A phenylalanine on a loop of the target, a DinB-like domain-containing protein, lay against several side chains of a 63-residue minibinder. Neighboring helices and loops of the target completed the site.

Target sequence: MSSEDQSLRDHVLYLLEGGGAHLDFEQAIADIPESMRGAKVAGCPHTAWKLLEHLRVCQWDILEFSRDPDHVSPAFPDGLWPEEDGPADAEAWENSINEFRSDREQMIELVANPETDLFAPIPHGTGQTILREALLVADHNAYHLGQLVFLRRCLGIWEE

Starting binder: MALTDRHFRRLMDFVRRYAGDDPEAQALIRYKYDHPDDTDSPEGRRAQQTVNNYARWVKYGDD

All structures and binding outcomes described here were computed, and none was measured.

That phenylalanine, target F76, was surrounded by binder L3, H7, V51 and A55, while binder Q48 and N52 hydrogen-bonded to its backbone. Farther along the binder's third helix, R56 formed a salt bridge with target D61, and W57 rested against target G127, Q128 and R132. This binder was the first working design, and each mutant was made from, and compared with, the working design of the moment.

The model suggested that N52M with A55I left affinity far lower than before. These third-helix positions had supplied a hydrogen bond and packing to target F76, and the mutant could not be placed reliably. Loss of the amide, crowding by isoleucine, or both may have been responsible.

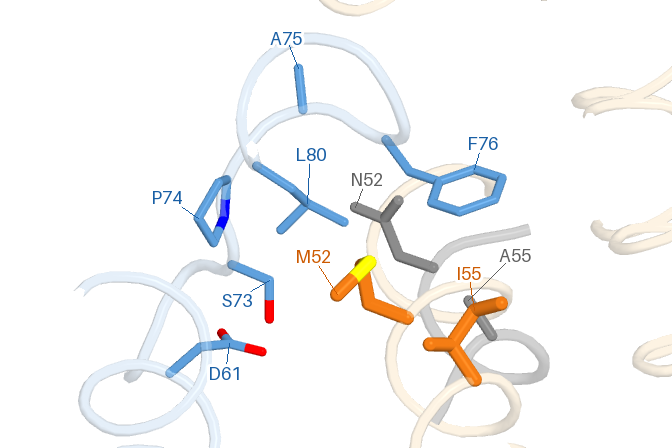
N52M and A55I near target S73 to F76, with old side chains in gray, new ones in orange and target residues in blue. Here and below, any dashes link polar atoms that lie close in one sampled model; some don't hold up in repeat predictions, and the text doesn't count them.

With T50V and K59P, predicted affinity stayed about where it was. Neither original residue had a steady partner on the target, and the new proline only grazed target F76. The pair was not kept.

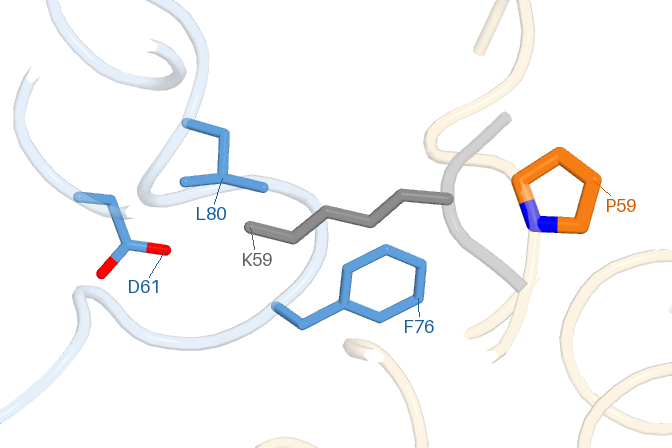
K59P near target D61, F76 and L80.

The computed effect of N52L was to reduce binding. Leucine is close to asparagine in size but its side chain cannot hydrogen-bond to the backbone of target F76, and no convincing bound arrangement emerged. The position seemed to need a polar group.

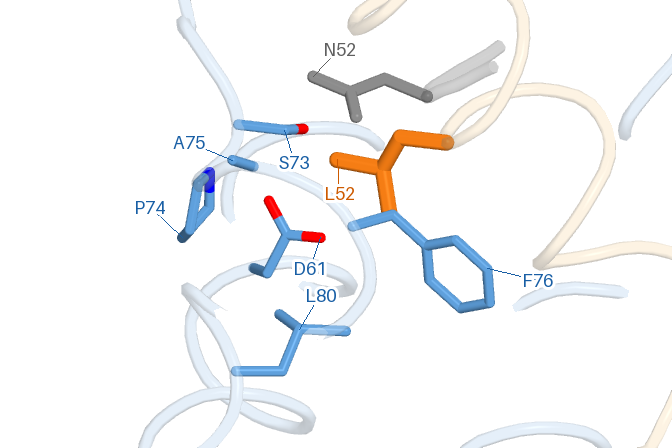
N52L beside target S73, P74, A75 and F76.

For R46Y with K59G, binding was expected to be stronger, and this mutant became the working design. Binder position 46 still made no steady contact, while G59 brushed target F76, R132 and L136. Nearby, binder Y60 gained a hydrogen bond to target D61 and packing against I62, and binder D62 bonded to target H46. A flexible glycine may have let the binder's tail settle, although neither mutation was tested alone.

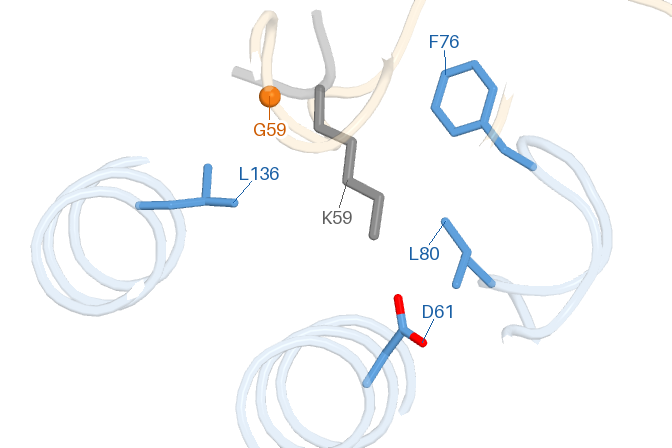
K59G with target D61, F76, L80 and L136.

Modelling indicated that N53Y with W57N lowered affinity. Binder Y53 still lay against target T126 but lacked the earlier backbone hydrogen bond to Q128. The small N57 only skimmed the surface that tryptophan had covered and lost the bond to target T126, so either change could have contributed.

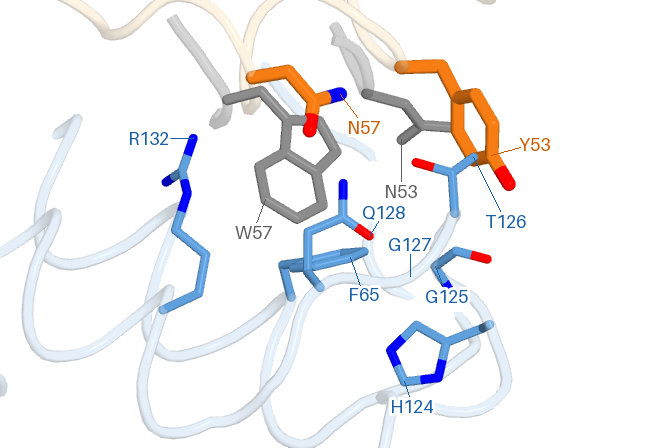
N53Y and W57N beside target T126, G127, Q128 and R132.

With L3E and H7R, predicted affinity fell sharply. Binder L3 and H7 had both leaned on target F76, with H7 also meeting P77, and the mutant had no dependable placement. Charged side chains probably suited this nonpolar patch poorly.

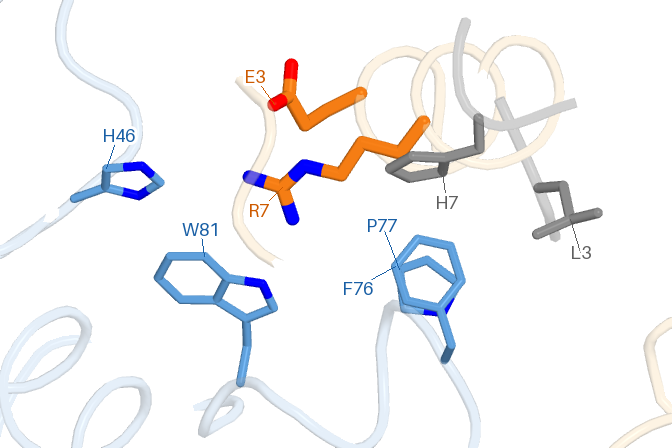
L3E and H7R near target F76 and P77.

What K32Y did to modelled binding was improve it, and the mutation was carried forward. Lysine, on the binder's second helix, had made no lasting contact, whereas tyrosine hydrogen-bonded to the backbone of target F76. Its rigid ring presumably held the hydroxyl within reach. The gain came even though binder Q48 lost its bond to that backbone and binder D62 lost bonds to target H46 and Y143.

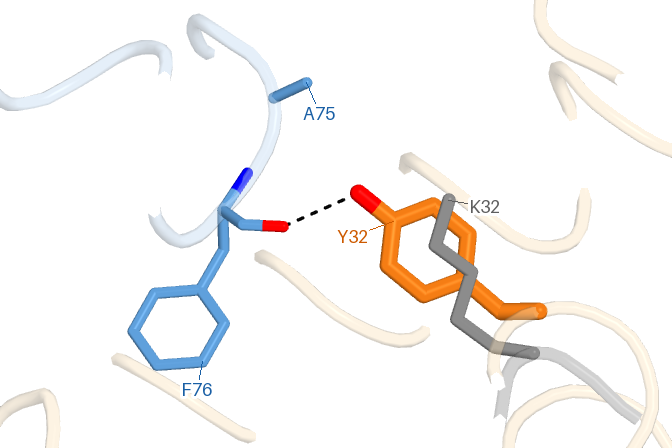
K32Y beside target A75 and F76.

The mutant carrying A2K and P23E was expected to bind more weakly than the working design. Binder position 2 still only grazed target P77 and D78, position 23 remained out of contact, and binder N53 gained packing against target T126. These contacts did not explain the decline.

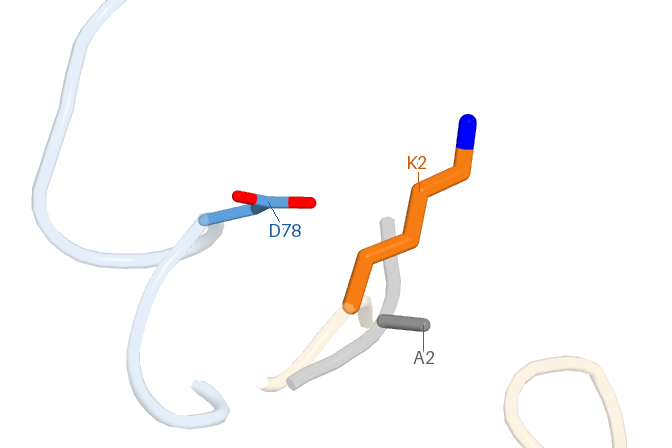
A2K near target D78.

According to the model, Y60Q left affinity much lower. The binder's tyrosine had nestled among target C58, I62, F76, L80 and H140 while hydrogen-bonding to D61. Glutamine retained only the packing against F76 and H140, and hydrogen bonds shifted elsewhere. This largely nonpolar pocket appeared to need the bulk of the ring.

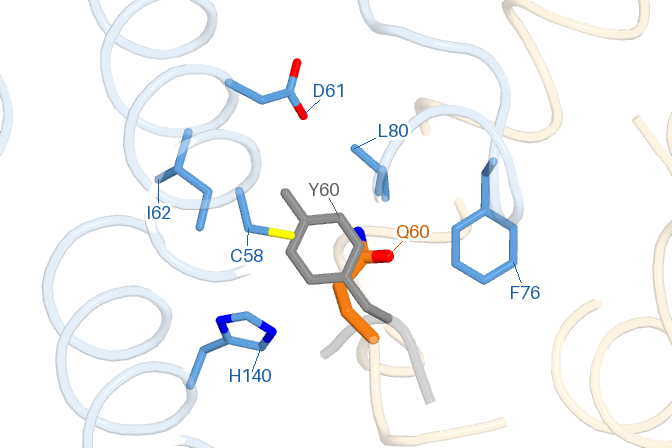
Y60Q among target C58, D61, I62, F76, L80 and H140.

With Y32M, computed affinity dropped steeply. Methionine has no hydroxyl to offer the backbone of target F76, and it found no other steady contact. Binder Q48 regained its bond to that backbone, but binder N53 lost its bonds to target T126 and Q128. Like the earlier comparison with lysine, this suggested that a long, flexible side chain could not stand in for tyrosine.

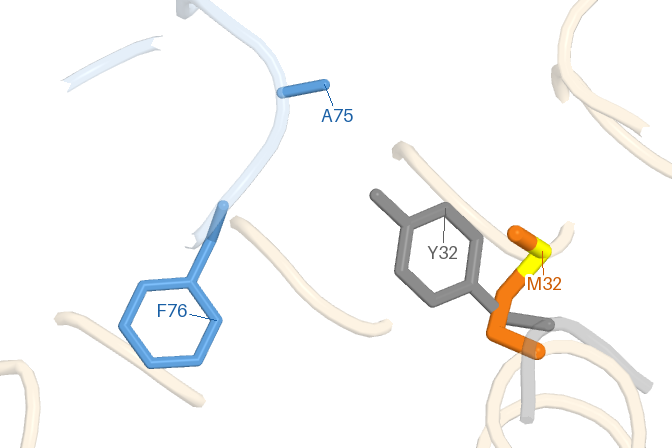
Y32M beside target A75 and F76.

The predicted effect of D62E with D63Q was to weaken binding. Binder E62 reached target H54, H140 and H144, where aspartate had made only glancing contacts, and the backbone of binder residue 63 exchanged target H46 for Y143 and Q147. Meanwhile, binder N53 traded its bonds to target T126 and Q128 for a backbone bond to Q128. A more engaged tail may thus have come at a cost elsewhere.

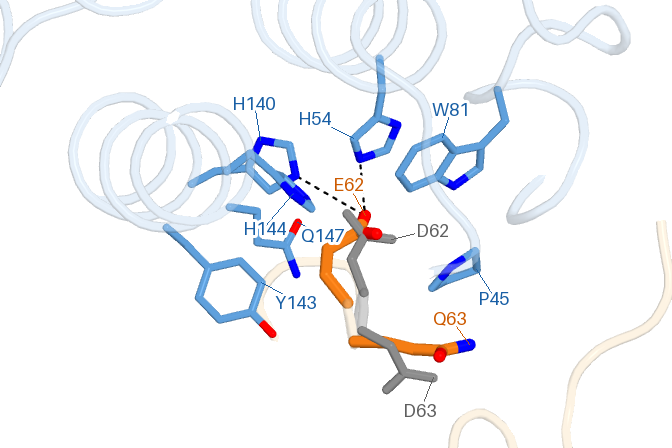
D62E and D63Q near target H54, H140, Y143, H144 and Q147.

For W57R with D63A, binding was expected to be far weaker. Binder W57 had covered the target loop around G127, and the backbone of binder D63 had bonded to target H46, but the mutant could not be positioned with confidence. Arginine beside target R132 might have been repelled, although its effect was not separated from that of D63A.

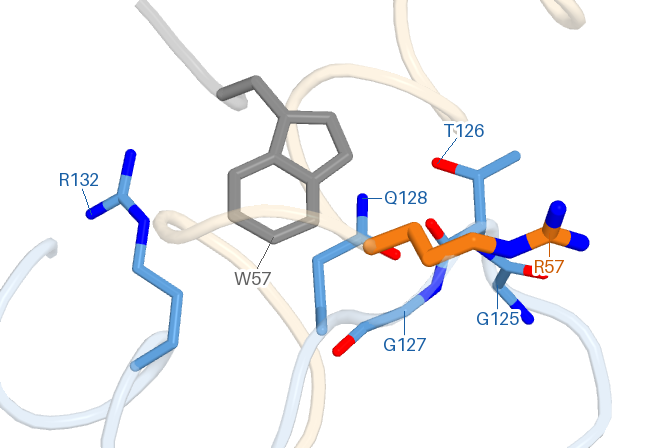
W57R, laid onto the earlier design's pose, beside target G125 to Q128 and R132.

The model suggested that M1A with N52H reduced affinity. Binder A1 kept the backbone bond to target D78 but lost methionine's packing there. Binder H52 gained a hydrogen bond to target D61 and kept one to the P74 backbone, yet gave up the one to F76. Either loss could have outweighed the new contacts.

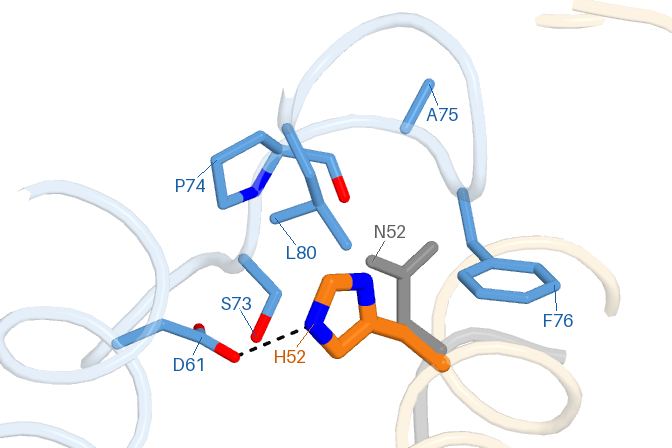
N52H among target D61, S73, P74, F76 and L80.

With A2K and G61A, predicted affinity rose, and both entered the working design. Binder K2 grazed target P77 and D78 as alanine had, A61 newly brushed target F76, and binder N53 gained packing against target T126. Alanine may have steadied the loop next to binder Y60. However, A2K had previously been paired with P23E, so no comparison isolated the source of the gain.

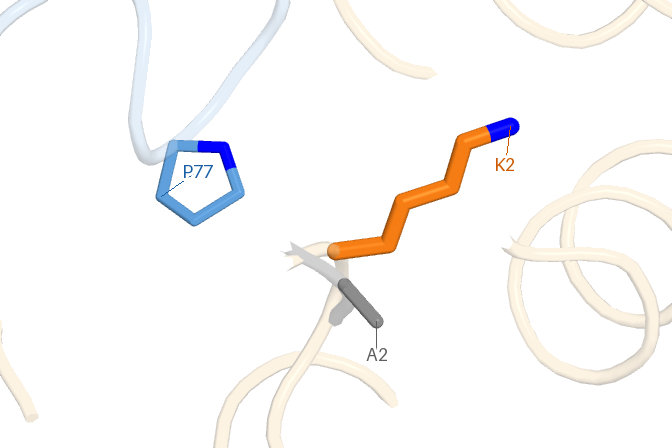
A2K near target P77.

What K2I with W57S did to modelled binding was reduce it greatly. The mutant had no trustworthy position on the target. Binder K2 had been peripheral, whereas W57 had spanned target T126 to Q128 and R132, making loss of the indole ring the likelier cause.

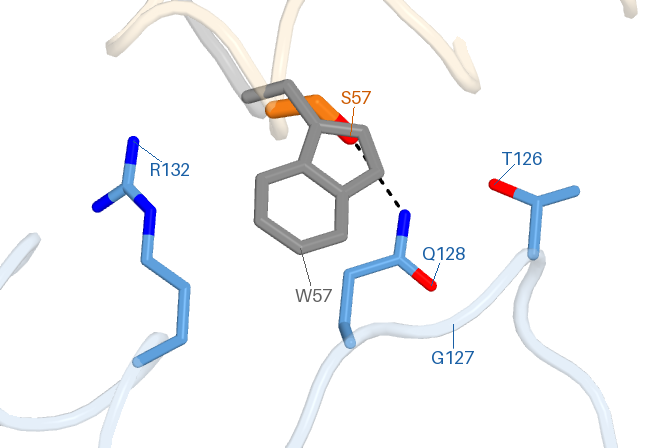
W57S beside target T126, G127, Q128 and R132.

For H7E with T39P, much weaker binding was expected. Binder E7 still lay against target F76 and P77, and position 39 had no steady contact before or after, so the contacts offered no clear explanation. A charge beside nonpolar rings or a proline-distorted loop could have been costly.

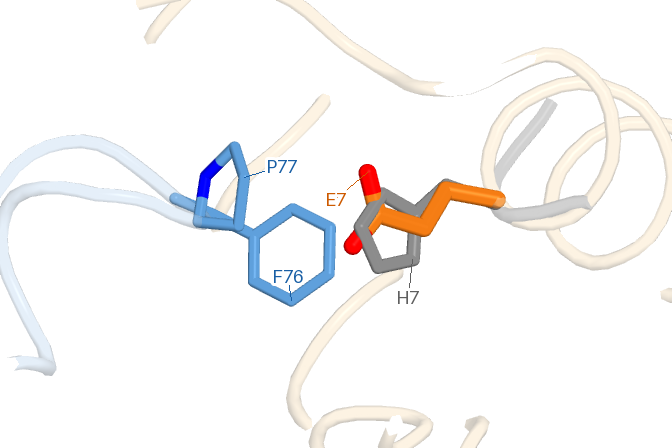
H7E beside target F76 and P77.

Modelling indicated that H7E with L28A also left affinity far lower. Binder E7 kept its packing and position 28 stayed off the interface, but binder N52 and R56 lost packing against target A75 and L136, respectively. The recurrence cast suspicion on glutamate, although shortening L28 might have loosened the binder's own fold.

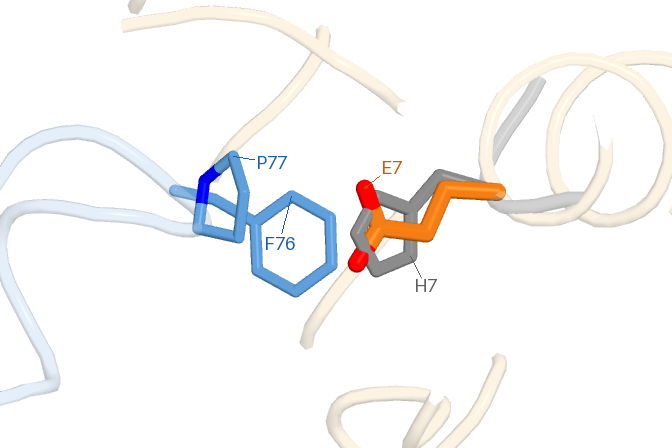
H7E, from the mutant also carrying L28A, with target F76 and P77.

The best design overall therefore carried A2K, K32Y, R46Y, K59G and G61A. It was predicted to bind far better than the starting binder, with moderate confidence in the modelled interface.

Final binder: MKLTDRHFRRLMDFVRRYAGDDPEAQALIRYYYDHPDDTDSPEGRYAQQTVNNYARWVGYADD

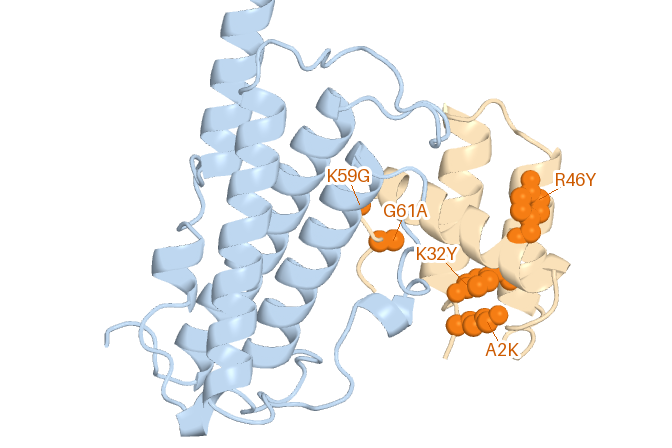
The whole final complex, with the target in pale blue, the binder in pale orange and side chains that differ from the start as orange spheres.

The predictions favored a binder that enclosed target F76 with uncharged side chains, namely L3, H7, V51 and A55, and hydrogen-bonded to its backbone through Y32 and N52. They also favored tyrosine at binder position 60, filling the pocket by target I62 and L80 while bonding to D61, with small neighbors as a possible aid. On the other flank, the best design kept binder R56 paired with target D61, a polar N53 bonded to target T126 and Q128, and the broad ring of W57 against the same loop.

Single mutations argued against leucine at binder position 52, methionine at 32 and glutamine at 60. Paired mutations argued, less conclusively, against charges at 3 and 7 and against replacing W57. Additional contacts from the tail did not by themselves ensure stronger predicted binding.